Antibody mutations at the surface of an HU family DNA-binding protein

The target is an HU family DNA-binding protein from Aquisalimonas, possibly one domain of it.

Target sequence: MTKELKKAELIDSITERVDGVTKKQVHDVLQALADTVTYHVQEGTKATLPGLGKFLLTERAARQGRNPRTGQSIQIPAAKTPKFQPAKAFKSAVSG

Starting antibody Fv, the first parent, numbered sequentially along each chain: VH: QVQLVESGGGLVKPGGSLRLSCVSSGFTIGENLISWVRQAPGGGLEWVANIAAGTDSVYYVDSVKGRFTSSRDNTKNSLFLQLNSLRAEDTGIYYCTREKEEYANWGQGTLVTVSS VL: DVVLTQSPLSLPVILGQPASISCRSSQSLEYAEGVNALNWFQQRPGQSPRRLIYKASNRASGVPERFSGSGSGTDFTLEISRVEAEDVGIYYCMQDLQEPHTFGQGTKVEIK

Here is the predicted structure of the unmutated complex.
Amino acid sequence: MTKELKKAELIDSITERVDGVTKKQVHDVLQALADTVTYHVQEGTKATLPGLGKFLLTERAARQGRNPRTGQSIQIPAAKTPKFQPAKAFKSAVSG
Amino acid sequence: QVQLVESGGGLVKPGGSLRLSCVSSGFTIGENLISWVRQAPGGGLEWVANIAAGTDSVYYVDSVKGRFTSSRDNTKNSLFLQLNSLRAEDTGIYYCTREKEEYANWGQGTLVTVSS
Amino acid sequence: DVVLTQSPLSLPVILGQPASISCRSSQSLEYAEGVNALNWFQQRPGQSPRRLIYKASNRASGVPERFSGSGSGTDFTLEISRVEAEDVGIYYCMQDLQEPHTFGQGTKVEIK
Repeated sequence: MTKELKKAELIDSITERVDGVTKKQVHDVLQALADTVTYHVQEGTKATLPGLGKFLLTERAARQGRNPRTGQSIQIPAAKTPKFQPAKAFKSAVSG
Repeated sequence: QVQLVESGGGLVKPGGSLRLSCVSSGFTIGENLISWVRQAPGGGLEWVANIAAGTDSVYYVDSVKGRFTSSRDNTKNSLFLQLNSLRAEDTGIYYCTREKEEYANWGQGTLVTVSS
Repeated sequence: DVVLTQSPLSLPVILGQPASISCRSSQSLEYAEGVNALNWFQQRPGQSPRRLIYKASNRASGVPERFSGSGSGTDFTLEISRVEAEDVGIYYCMQDLQEPHTFGQGTKVEIK
């Protein structure tokens, strides 16, 4: 079974690597990071996390489809979805 | 399974120096937060320094800053604490300990006595 | 620095009876929802300290179930449900929210 670092354990692990920060500050920074990335990606801006990759918005165009039960033509609306693109450095470090 | 062994304590006069060693077995010292904690003769515990995981960065409590220097040698799986300009209030048992919840036990420590 | 104040500092106990120790922090130790950076250590006579409780309420490996921790924010308690002879020693609370990590003064537990 694969072990997971949950929020508290992630905070602890980050705090161990950085002098002069508190666990509360790390918690608040992680929350601010999530909020910042979400806001800018919603605006269509790519958000880069150095060493890890970037978050961006992707979009599937609106198109016509067909209701499979009734046979009626329907409009399938455009969809926006977040995407993560790993950095080359991150892929190389993980894969070895 | 996990063991940290402290050594290098002794009797010194005020103003003197000692070099403490901490040897690890059962884990890699360089990827773990390791702390120096001392216990005064009256029983009180004082956290004095730690070396961050994965870096050479060391945090010192104000009472020892500028006098104590900690470092590690990953090739010997060892941590060192250089004690300079020692004072009577530095007297105590010095422990190195892994700040990891599942490994709760400390070593036996090494005694530092600062006395005329 | 975060100051931890233990109460009582001396605790005579009766074998088989419950005992509790209080630790009060000068500031909140909560850093995530329901997660507090408070630890309890036990030091038996002639031995080194060992961790009993982490994150306020979790027992460390090998710690008997009679030990439990509770509390949040600034107020924390260590409970021993039924005191045994080997529970004699000094108990310390410790915070690892921020550097420097700090300890309470200790509570000496002895059998009446």

Every structure and every binding effect described here is computed, not measured, and may be mistaken.

Problem. The first mutant joins heavy L33->I, in CDR-H1, with light D96->S, in CDR-L3. How does it compare with the parent?

Solution. The mutant is far inferior by the score, so the parent stays. In the parent, heavy L33 packs against the target's E16, and light D96 forms a salt bridge with the target's K23. The mutant's pose is too uncertain to show what replaces them. Serine carries no charge, so losing the attraction to K23 is a likely part of the cost, but the two mutations are not separated here.

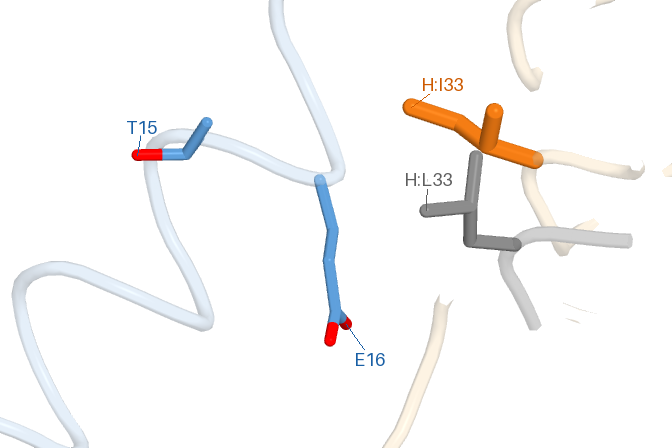
Heavy L33->I with the target's T15 and E16; the old side chain is gray, the new one orange and the target's residues blue. Only one of the repeated predictions is pictured each time, with dashes for its possible hydrogen bonds; the discussion ignores those that don't recur across predictions.

Problem. Two CDR-H2 side chains are cut back together: heavy A52->G and heavy Y59->S. What happens to the modelled interface?

Solution. It deteriorates, and the parent is kept. Neither residue does much in the parent: heavy A52 lightly meets the target's E16, R17 and D19, and heavy Y59 grazes D19. The model gives no trustworthy position for either replacement. Both mutations remove side-chain bulk, so a looser fit is a plausible reason, with no way to divide the blame.

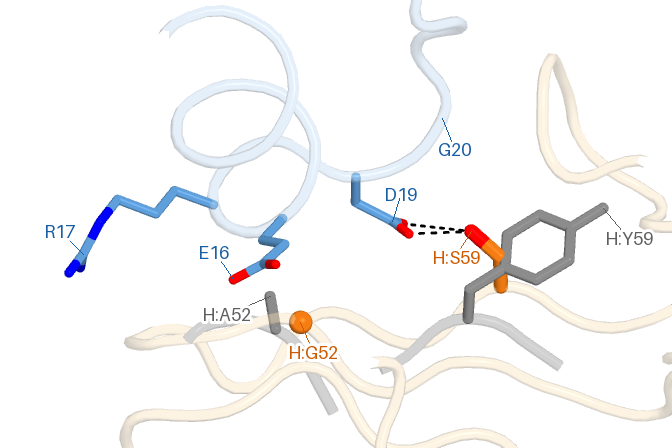
Heavy A52->G and heavy Y59->S with the target's E16, R17, D19 and G20.

Problem. Next come heavy S57->R, in CDR-H2, and light Y31->H, in CDR-L1. Does the pair help or hurt?

Solution. The modelled interface deteriorates badly, and the parent remains. Heavy S57 hydrogen-bonds to the target's D19. Light Y31 does more: it packs on the target's I11, K23 and K24 and hydrogen-bonds to D12. The mutant's own contacts cannot be read with confidence. Histidine has a smaller ring than tyrosine, which probably covers less of this patch, though the arginine may share the fault.

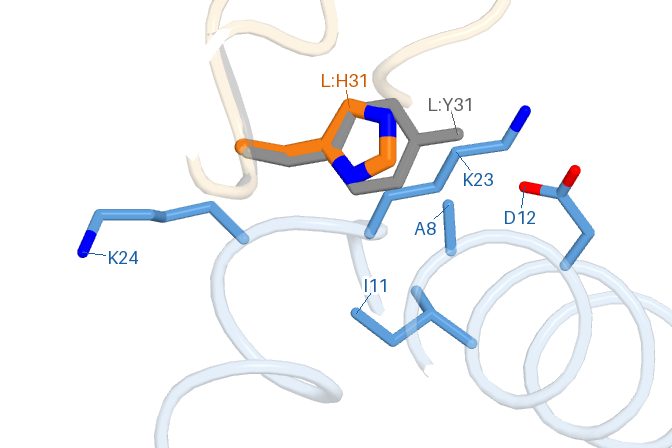
Light Y31->H with the target's A8, I11, D12, K23 and K24.

Problem. Now a single mutation, heavy S57->G, removes the side chain at that CDR-H2 position. What is the effect?

Solution. By the score the mutant is level with the parent, which is retained. The hydrogen bond from heavy S57 to the target's D19 disappears, and glycine makes no lasting contact in its place. The inference is that this bond contributes little to the predicted binding.

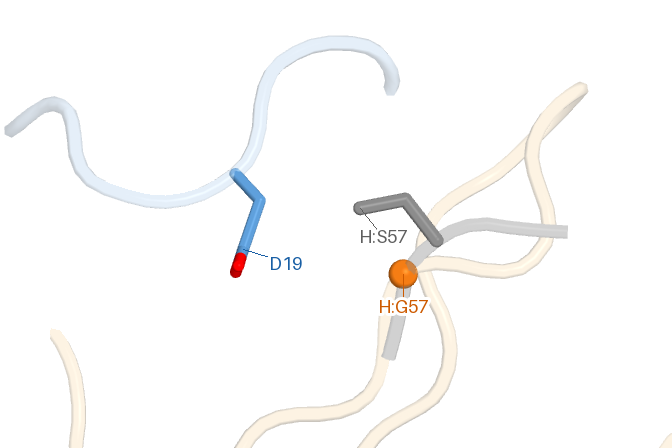
Heavy S57->G with the target's D19.

Problem. Staying in CDR-H2, a mutant carries heavy G54->S and heavy V58->Q. Is it superior or inferior?

Solution. It is inferior by the score, and the parent stands. Heavy G54 only brushes the target's R17, while heavy V58 uses its backbone to hydrogen-bond to D19. A changed side chain need not break a backbone bond, and the mutant's placement is not dependable, so the contacts do not explain this result.

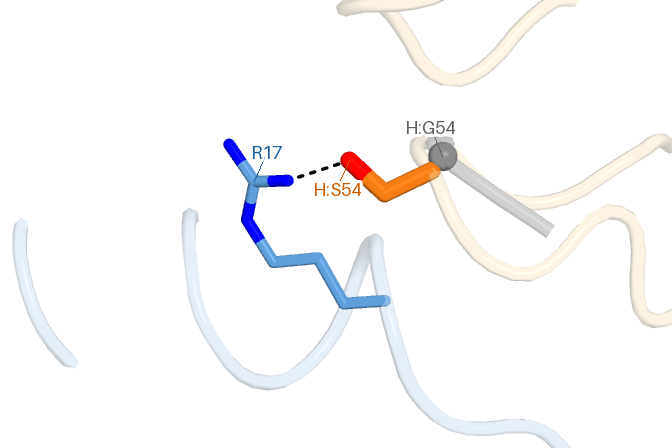
Heavy G54->S with the target's R17.

Problem. Light A37->Y puts a large aromatic ring in CDR-L1 where there was a methyl group. How does the interface respond?

Solution. It deteriorates severely in the model, and the parent is unchanged. Light A37 makes only a faint contact with the target's K23, and the tyrosine has no reliable modelled position. As this is the only mutation, the loss belongs to it. The likeliest reason is size: the ring may need more room than alanine leaves.

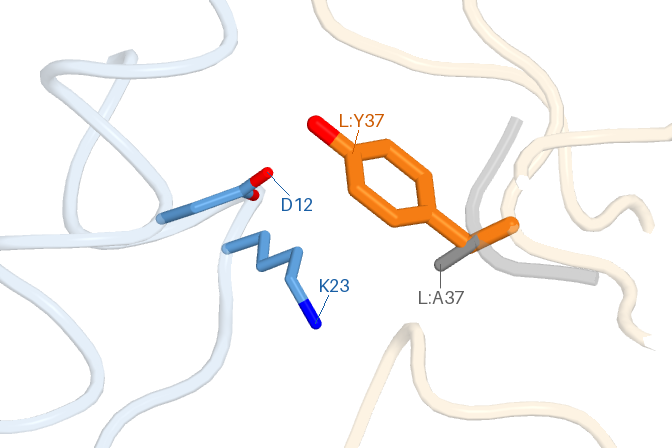
Light A37->Y with the target's D12 and K23.

Problem. Two light-chain mutations arrive together: S28->D in CDR-L1 and L97->V in CDR-L3. What do they do as a pair?

Solution. The modelled interface improves, and this mutant becomes the parent. Light S28 has no lasting contact beforehand; light D28 makes a backbone hydrogen bond to the target's K24. Light V97 keeps the backbone-to-backbone hydrogen bond that L97 has with K23, and also packs on K24. Nearby, light Y31 now packs on A8. An acidic side chain near a lysine is favorable by charge, which may help, but the gain belongs to the pair.

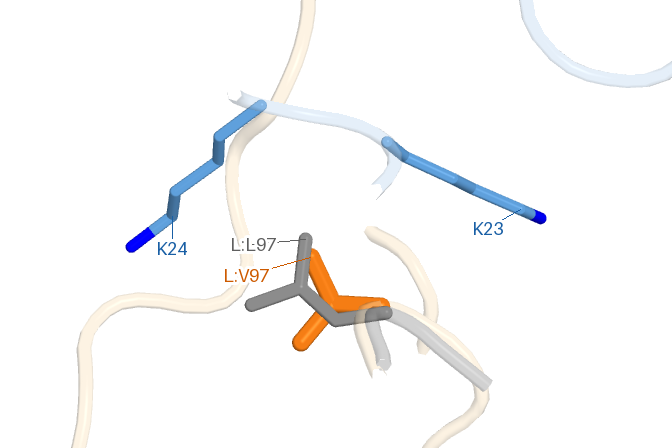
Light L97->V with the target's K23 and K24.

Problem. The new parent is given two asparagines, heavy A53->N in CDR-H2 and light Y31->N in CDR-L1. What follows?

Solution. The mutant is far inferior by the score, and the parent holds its place. Heavy A53 packs on the target's E16 and shares a backbone-to-backbone hydrogen bond with it. Light Y31 packs on A8, I11, K23 and K24 and hydrogen-bonds to D12. No contact in the mutant is predicted firmly enough to describe. Asparagine has no aromatic ring, so lost packing at light 31 is a reasonable suspect, not an isolated cause.

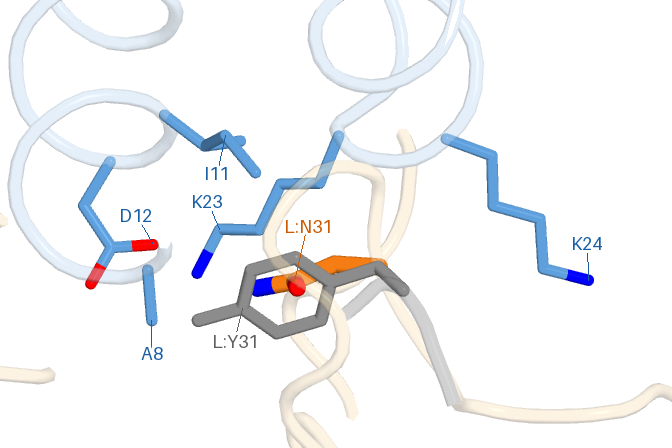
Light Y31->N, laid onto the earlier design's pose, with the target's A8, I11, D12, K23 and K24.

Problem. Light V97->I lengthens the CDR-L3 side chain by one carbon. Does it matter?

Solution. Hardly: the modelled interface is about as good as before, and the parent is kept. Isoleucine retains both the backbone-to-backbone hydrogen bond with the target's K23 and the packing on K24. The two side chains are alike in shape and greasiness, which fits the even result.

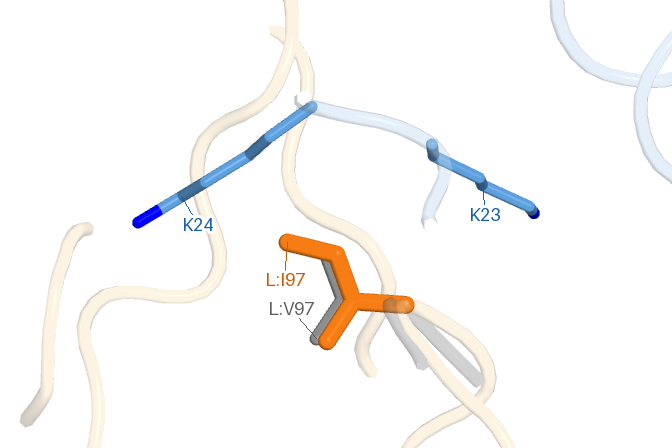
Light V97->I with the target's K23 and K24.

Problem. Heavy E31->D, in CDR-H1, preserves the negative charge but shortens the side chain. What is the consequence?

Solution. The score shows no real change, and the parent stays. Heavy E31 forms a salt bridge with the target's R17, whereas D31 makes only slight contact with it. The shorter reach probably accounts for the lost bridge, which seems to matter little to the prediction.

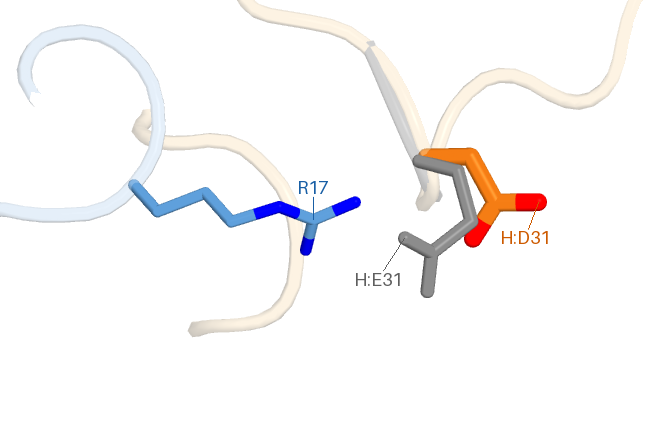
Heavy E31->D with the target's R17.

Problem. Heavy T55->K, in CDR-H2, is tried alongside light V97->I. Does the added lysine change the picture?

Solution. The mutant and the parent come out nearly equal, so the parent is not replaced. At heavy 55, lysine meets the target's R17 as lightly as threonine does, and light I97 repeats the contacts of V97 with K23 and K24. Lysine and arginine are both positive, so no attraction is expected between them.

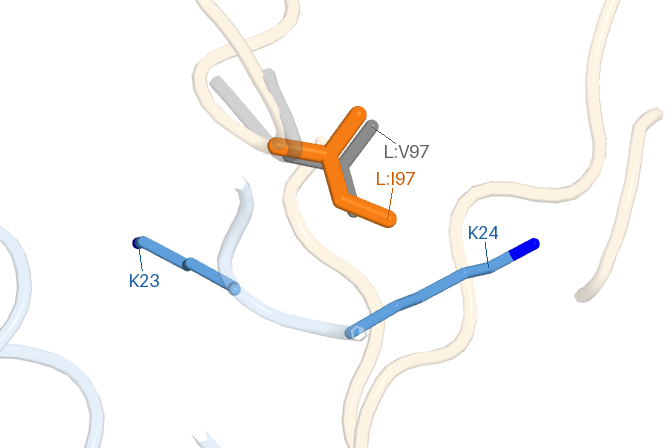
Light V97->I with the target's K23 and K24.

Problem. Heavy L33->I is combined with light D28->S, which restores the serine of the starting design. What does the model predict?

Solution. The interface deteriorates, and the parent is retained. Heavy I33 still packs on the target's E16, as L33 does. Light S28 loses the backbone hydrogen bond to K24, while light D96 gains one to K23. Removing an acidic group near K24 is the more likely cost, but this pair does not prove it.

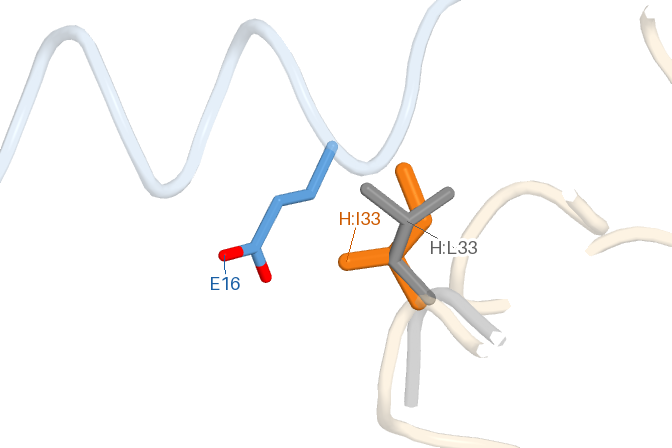
Heavy L33->I with the target's E16.

Problem. Two larger side chains enter the heavy chain, L33->Y in CDR-H1 and A53->H in CDR-H2. Is bigger better?

Solution. Neither better nor worse: the score barely moves, and the parent remains. Heavy Y33 packs on the target's E16 like its predecessor. Heavy H53 keeps the backbone-to-backbone bond with E16 and adds a hydrogen bond to R17 and packing on it, but heavy E31 loses its salt bridge with R17. The gain and loss at R17 may offset each other.

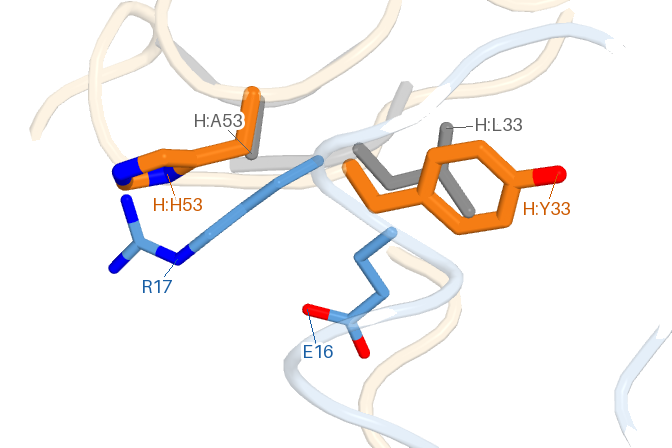
Heavy A53->H and heavy L33->Y with the target's E16 and R17.

Problem. Light A32->T, in CDR-L1, adds a little bulk and a hydroxyl group. How does it fare?

Solution. The modelled interface improves, and the mutant becomes the parent. Light A32 only skims the target's I11 and H27; T32 packs on A8, I11 and H27 and hydrogen-bonds to H27. Light Y31 adds a backbone hydrogen bond to H27 but no longer packs on A8, and light E33 forms a salt bridge with K7. Threonine can both pack and hydrogen-bond, which plausibly suits this mixed patch.

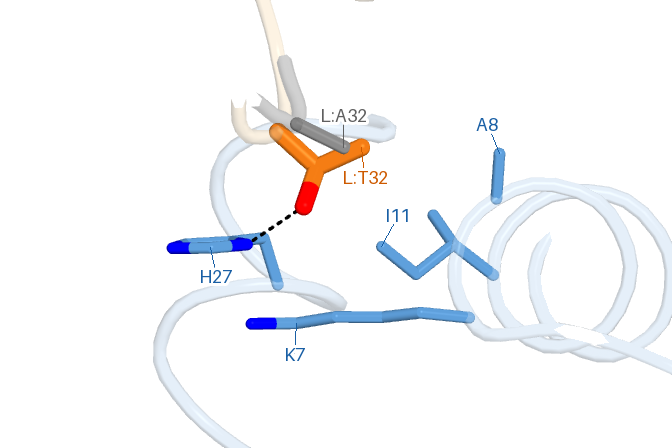
Light A32->T with the target's K7, A8, I11 and H27.

Problem. Heavy A52->K, in CDR-H2, is paired with heavy E101->N, in CDR-H3. What is the combined effect?

Solution. The mutant is superior by the score and becomes the parent. Heavy A52 makes only light contact with the target's E16 and R17, whereas K52 packs on D19. Heavy E101 sits close to D12, a like charge; N101 is neutral and lightly touches E9 and D12. Both mutations make the charge more favorable beside acidic residues, a likely reason for the gain, though their shares are unknown.

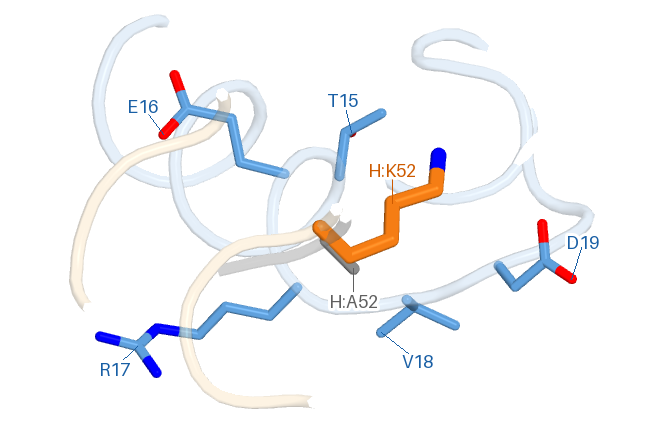
Heavy A52->K with the target's T15, E16, R17, V18 and D19.

The best design overall is this last parent, which carries heavy A52->K and E101->N with light S28->D, A32->T and L97->V. Its predicted improvement over the starting design is large.

Final design: VH: QVQLVESGGGLVKPGGSLRLSCVSSGFTIGENLISWVRQAPGGGLEWVANIKAGTDSVYYVDSVKGRFTSSRDNTKNSLFLQLNSLRAEDTGIYYCTREKNEYANWGQGTLVTVSS VL: DVVLTQSPLSLPVILGQPASISCRSSQDLEYTEGVNALNWFQQRPGQSPRRLIYKASNRASGVPERFSGSGSGTDFTLEISRVEAEDVGIYYCMQDVQEPHTFGQGTKVEIK

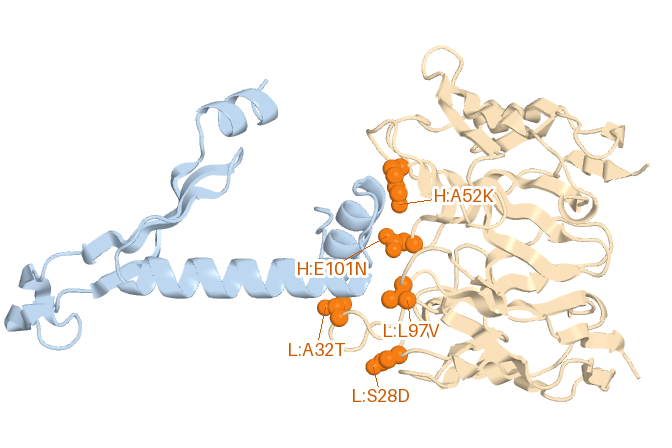
The whole final complex, with the target pale blue, the binder pale orange and the side chains that differ from the start as orange spheres.

What does this target want from a binder? The predictions favor matching its mixed charges while covering the small greasy patch around A8 and I11.

On the light chain, position 31 favors tyrosine; histidine and asparagine both appear in much weaker mutants, though each has a partner mutation. Position 32 favors threonine over alanine, and position 37 should stay small. Acidic residues suit positions 28 and 96, near K24 and K23, but neither is tested alone. Position 97 accepts valine or isoleucine equally well.

On the heavy chain, lysine at 52 and a neutral asparagine at 101 are favored as a pair near D19 and D12. In the final model, heavy K100 and light K55 also form salt bridges with acidic target residues, E16 for the first and E9 and D12 for the second. Position 33 has some freedom, since leucine, isoleucine and tyrosine can all pack on E16. Positions 31 and 57 tolerate the loss of a polar contact.

The things to avoid are a bulky ring at light 37, giving up the tyrosine at light 31, and placing acidic side chains against the target's own acids.